Side-chain swaps in a nanobody against HycH

The target was the formate hydrogenlyase maturation protein HycH: MSEKVVFSQLSRKFIDENDATPAEAQQVVYYSLAIGHHLGVIDCLEAALTCPWDEYLAWIATLEAGSEARRKMEGVPKYGEIVIDINHVPMLANAFDKARAAQTSQQQEWSTMLLSMLHDIHQENAIYLMVRRLRD

The starting nanobody, numbered sequentially rather than by an antibody scheme, was: QVQLVETGGGLVQAGGSLRLSCATSGFALRYSDTGWYRQAPGKERELVASIRPLRRPKYADSVKGRFTISRDNAKNTISLEMNSLKPDDTAVYYCNIVTFYEFFKENWGQGTQVTVSS

Every structure and outcome here came from computation, not measurement.

With Y31I and D33L in CDR1, the binder was expected to bind far more tightly. The starting design had no reliable pose, whereas here I31 packed against the target's T112 and L33 grazed its H119. Aliphatic side chains may have suited this helical surface better, though neither swap was tested alone. This variant became the parent, the design to beat.

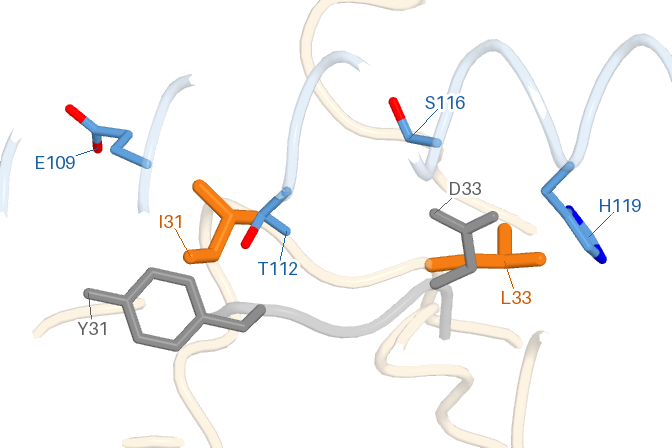
Y31I and D33L near target E109, T112, S116 and H119, with old side chains in gray, new ones in orange and target residues in blue. The close-ups each come from a single predicted structure, whose polar contacts are dashed; the text goes by what most predictions agree on, which may be fewer bonds.

The binder with L54F in CDR2 was predicted to bind about as avidly as the parent. Leucine had rested on target M113, and the larger ring also reached E109 and T112. Binder P53 and V98 picked up packing, but R30 lost its salt bridge to target E109 and R52 its hydrogen bond to H119. Gains and losses may have cancelled, and the parent stayed.

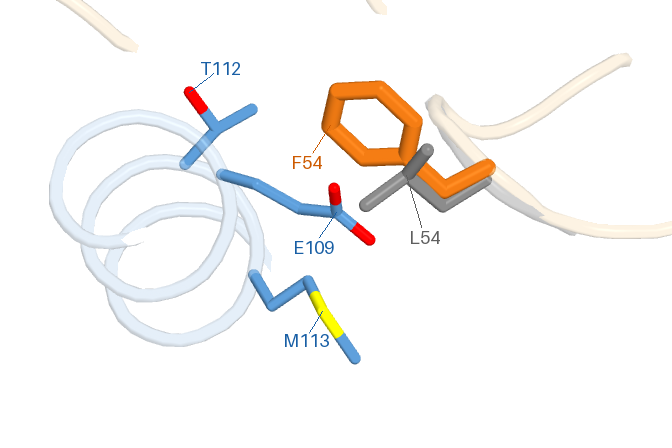
L54F beside target E109, T112 and M113, with the old binder laid onto the new pose.

The F100Y change in CDR3 helped predicted binding. Both rings lay against target L115, S116 and H119, so the differences arose elsewhere. Binder P53 settled on target T112, V98 met H119, and Y101 gained a hydrogen bond to the T112 backbone, while the R30 salt bridge and R52 hydrogen bond disappeared. The added hydroxyl perhaps favored a better seating of the loop. F100Y was carried forward.

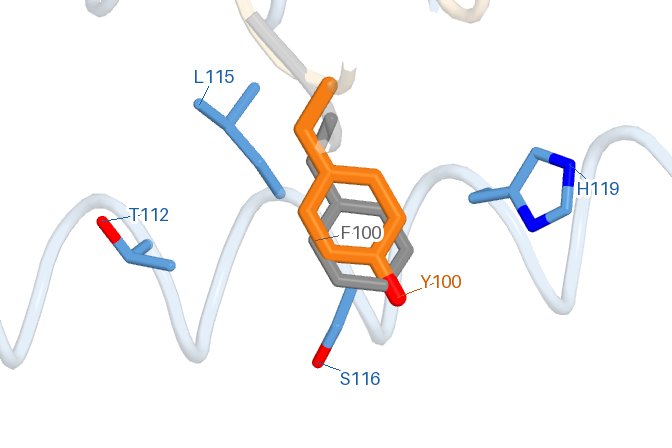
F100Y with target T112, L115, S116 and H119.

The Y101R variant's modelled engagement with the target faded sharply. This CDR3 tyrosine had packed against target D97, R100, T112 and L115, hydrogen bonding to T112 and to the backbones of Q108 and T112. Arginine only brushed D97, despite their opposite charges. A flexible chain apparently could not replace a flat ring with a well-placed hydroxyl, and Y101 was retained.

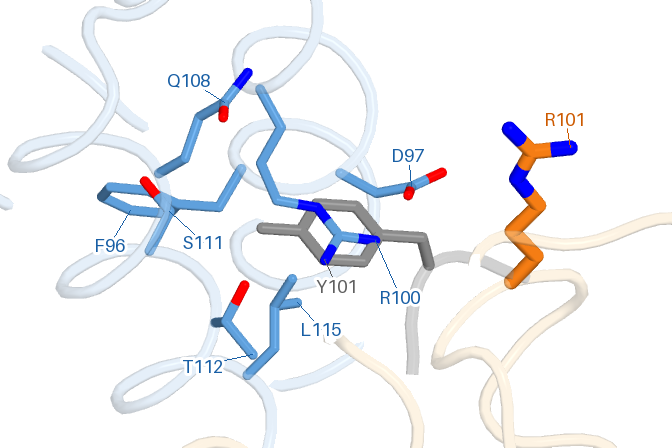
Y101R among target D97, R100, Q108, T112 and L115.

Once F104P was in CDR3, predicted affinity was much lower. Phenylalanine had covered a largely hydrophobic patch formed by target V89, L118, H119 and H122, and the variant had no dependable pose. Proline both removed the aromatic ring and constrained the backbone, and either could have been responsible. The parent kept F104.

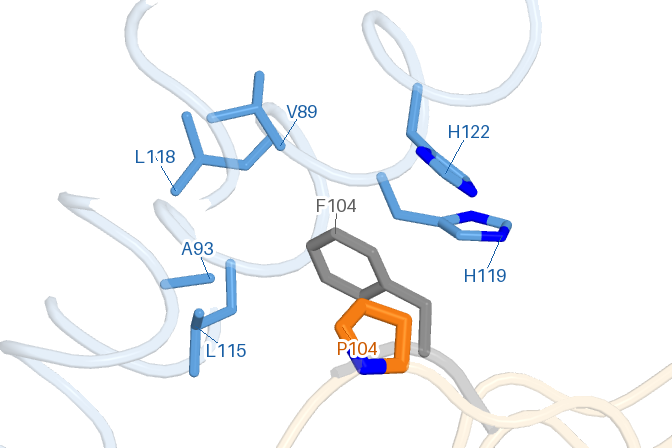
F104P near target V89, L118, H119 and H122, with the variant laid onto the parent's pose.

With L54F, now on the parent carrying Y100, the binder was expected to bind more tightly. Leucine had touched target E109 and M113, and phenylalanine added T112. This time no contacts were lost elsewhere. The polar bonds sacrificed in the earlier attempt were already gone, which may explain why the extra packing now paid off. A swap's value can depend on its background, and this one joined the parent.

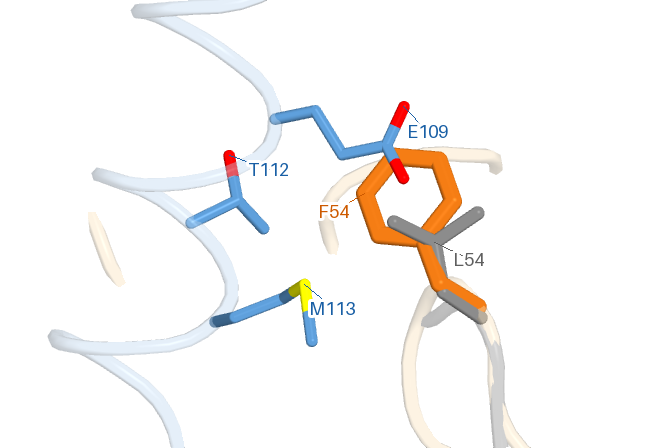
L54F against target E109, T112 and M113.

The binder with E106S in CDR3 was predicted to bind roughly as avidly as the parent. Glutamate had only skimmed target Q123, and serine made no lasting contact. So marginal an interaction probably contributed little, and the swap was not adopted.

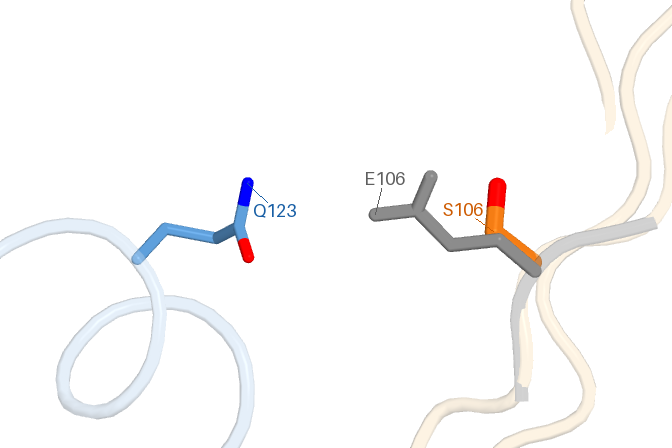
E106S near target Q123.

The Y101L change badly hurt predicted binding. Leucine barely reached target D97 and R100, giving up the tyrosine's packing on T112 and L115 and its hydrogen bonds to T112. Since a neutral, hydrophobic residue fared poorly just as arginine had, the site seemed to need tyrosine's shape, its hydroxyl or both. The parent was unchanged.

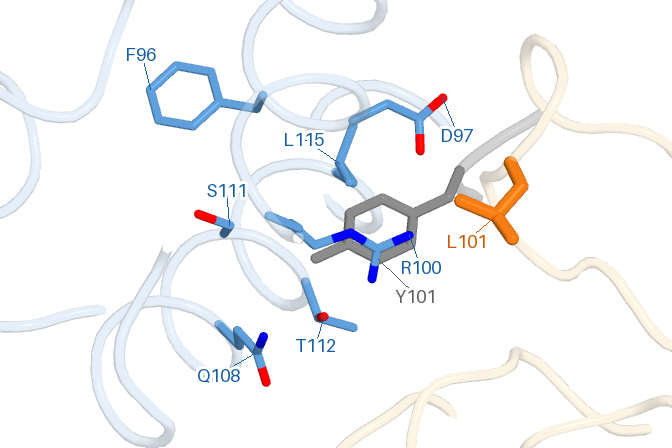
Y101L among target D97, R100, T112 and L115.

With F54L, K58I, Y100F and Y101R combined, modelled engagement weakened greatly. L54 made only glancing contacts, F100 lost target H119, and R101 again merely brushed D97. Position 58 in CDR2 stayed off the target. New hydrogen bonds from CDR1 to target Q108 and R100 did not compensate. Y101R had been very costly alone and could account for the drop, but the variant also reversed earlier gains. It was discarded.

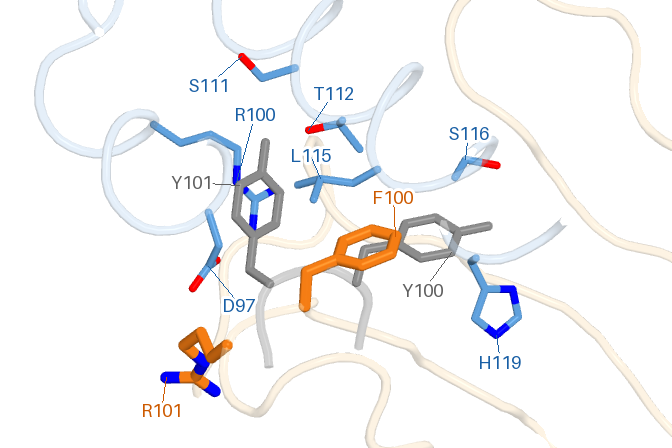
Y100F and Y101R with target D97, R100, T112, L115, S116 and H119.

Once R56S in CDR2 and E102S in CDR3 were in the sequence, computed affinity was essentially unchanged. Neither position held a steady contact before or after. Even within a binding loop, charged side chains can be dispensable when they do not engage the target. The parent stayed.

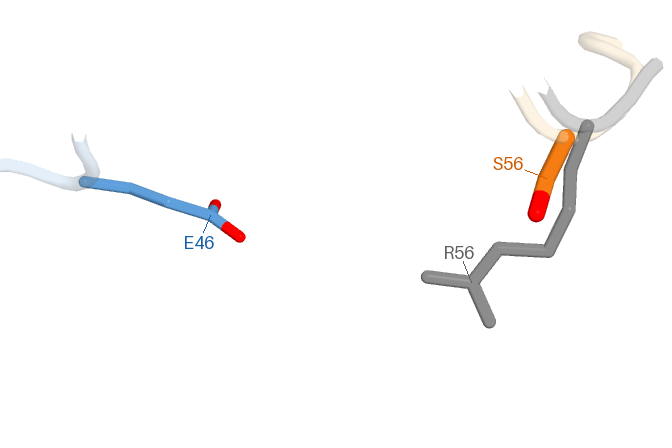
R56S near target E46.

With A28D, S32N, R52K and F103Y, the binder was expected to bind more tightly. Positions 28 and 32 in CDR1 made no stable contact in either form. In CDR2, lysine preserved arginine's salt bridge to target D120, and in CDR3, Y103 packed on target P90, A93 and H122 as phenylalanine had. The contacts did not explain the gain, and no single swap could be credited. All four were carried forward.

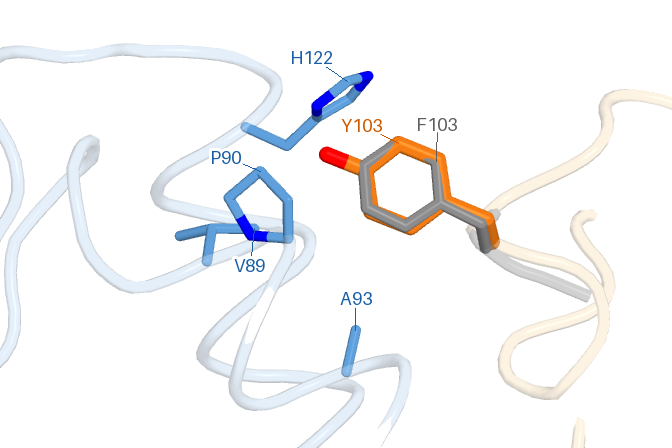
F103Y against target V89, P90, A93 and H122.

The binder with Y100R was predicted to bind far less avidly than the parent. Tyrosine had lain across target L115, S116 and H119, and with arginine no convincing pose emerged. Both phenylalanine and tyrosine had been accommodated here, suggesting that this helix face suited a ring better than a long, charged chain. Y100 remained.

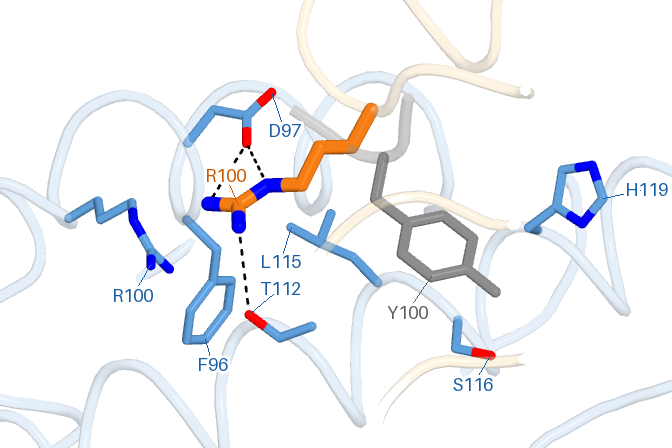
Y100R near target T112, L115, S116 and H119.

Together, the K52H and Y101K changes severely hurt modelled binding. H52 packed on target S116 but gave up the salt bridge to D120, which binder R55 took over while losing its bond to the A48 backbone. K101 offered only a backbone hydrogen bond to target D97, and neighboring Y100 slipped off S116 and H119. Losing Y101 was the likely main cause, given the earlier variants, though K52H was never isolated. Neither swap was kept.

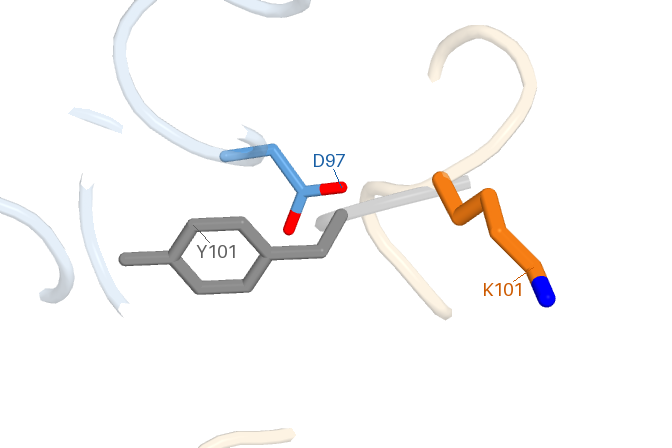
Y101K near target D97, with the old binder laid onto the new pose.

For the variant with F54H, R55K, V98I and Y100P, predicted engagement fell steeply. H54 barely met target E109, and K55 lacked arginine's hydrogen bond to the backbone of A48, a strand residue. I98 still packed on H119. P100 touched T112 and L115 but left S116 and H119, and binder Y101 lost its hydrogen bonds to T112. Proline may have distorted CDR3, although the CDR2 losses could also have mattered. The parent stood.

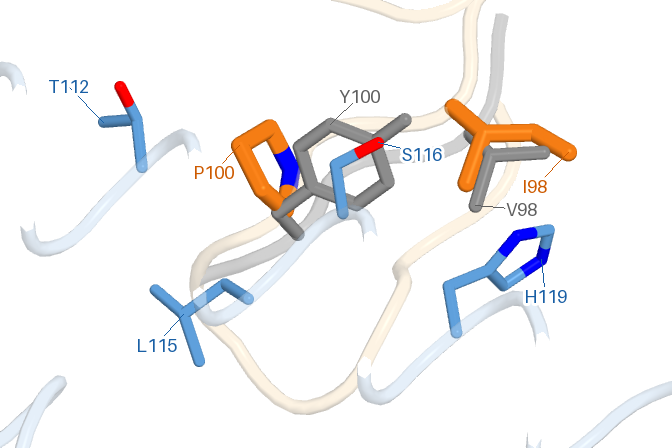
Y100P and V98I with target T112, L115, S116 and H119.

Once Y100N and E106Q were in place, predicted affinity was far lower. The pose shifted, with N100 lying against target D97 and L115 instead of spanning L115, S116 and H119. Q106 lost the faint contact with Q123, binder V98 left H119, and R55 traded the A48 backbone for D120. Because serine had been tolerated at position 106, the missing ring at 100 was the likelier cause. This variant was set aside too.

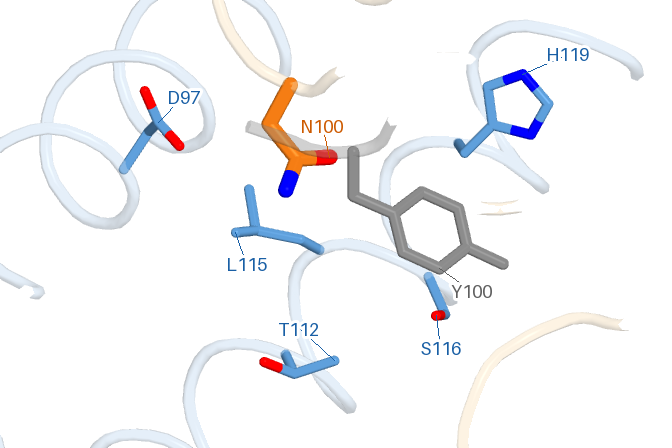
Y100N near target D97, T112, L115, S116 and H119.

The best design overall carried A28D, Y31I, S32N, D33L, R52K, L54F, F100Y and F103Y. It had a confidently modelled interface and was predicted to bind far more tightly than the start. Its sequence was: QVQLVETGGGLVQAGGSLRLSCATSGFDLRINLTGWYRQAPGKERELVASIKPFRRPKYADSVKGRFTISRDNAKNTISLEMNSLKPDDTAVYYCNIVTYYEYFKENWGQGTQVTVSS

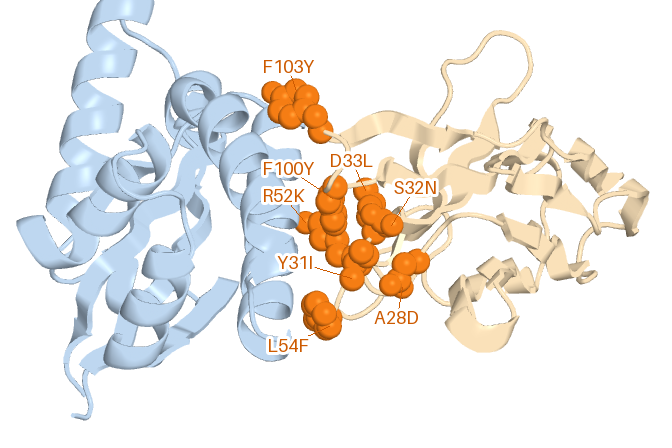
The whole final complex, with the target in pale blue, the binder in pale orange and side chains that differ from the start as orange spheres.

The predictions favored aromatic CDR3 side chains spread across the target's helices. Binder position 101 called for tyrosine, packing among target D97, R100, T112 and L115 and hydrogen bonding to T112. Position 100 needed a ring over L115, S116 and H119, preferably tyrosine. F104 covered V89, L115, L118, H119 and H122, while either phenylalanine or tyrosine at 103 fitted against P90, A93 and H122. A small aliphatic side chain at 98 added packing on H119.

In CDR2, the models favored phenylalanine at 54 over target E109, T112 and M113 once Y100 was present. They placed P53 on T112, a positive residue at 52 opposite D120, and R55 at the A48 backbone. The aliphatic pair at 31 and 33 accompanied the first reliable pose, although neither was a main contact in the end. Positions 56, 102 and 106 tolerated serine. The swaps to avoid, by these predictions, were those that traded the rings at 100, 101 or 104 for the charged, smaller or proline side chains tried here.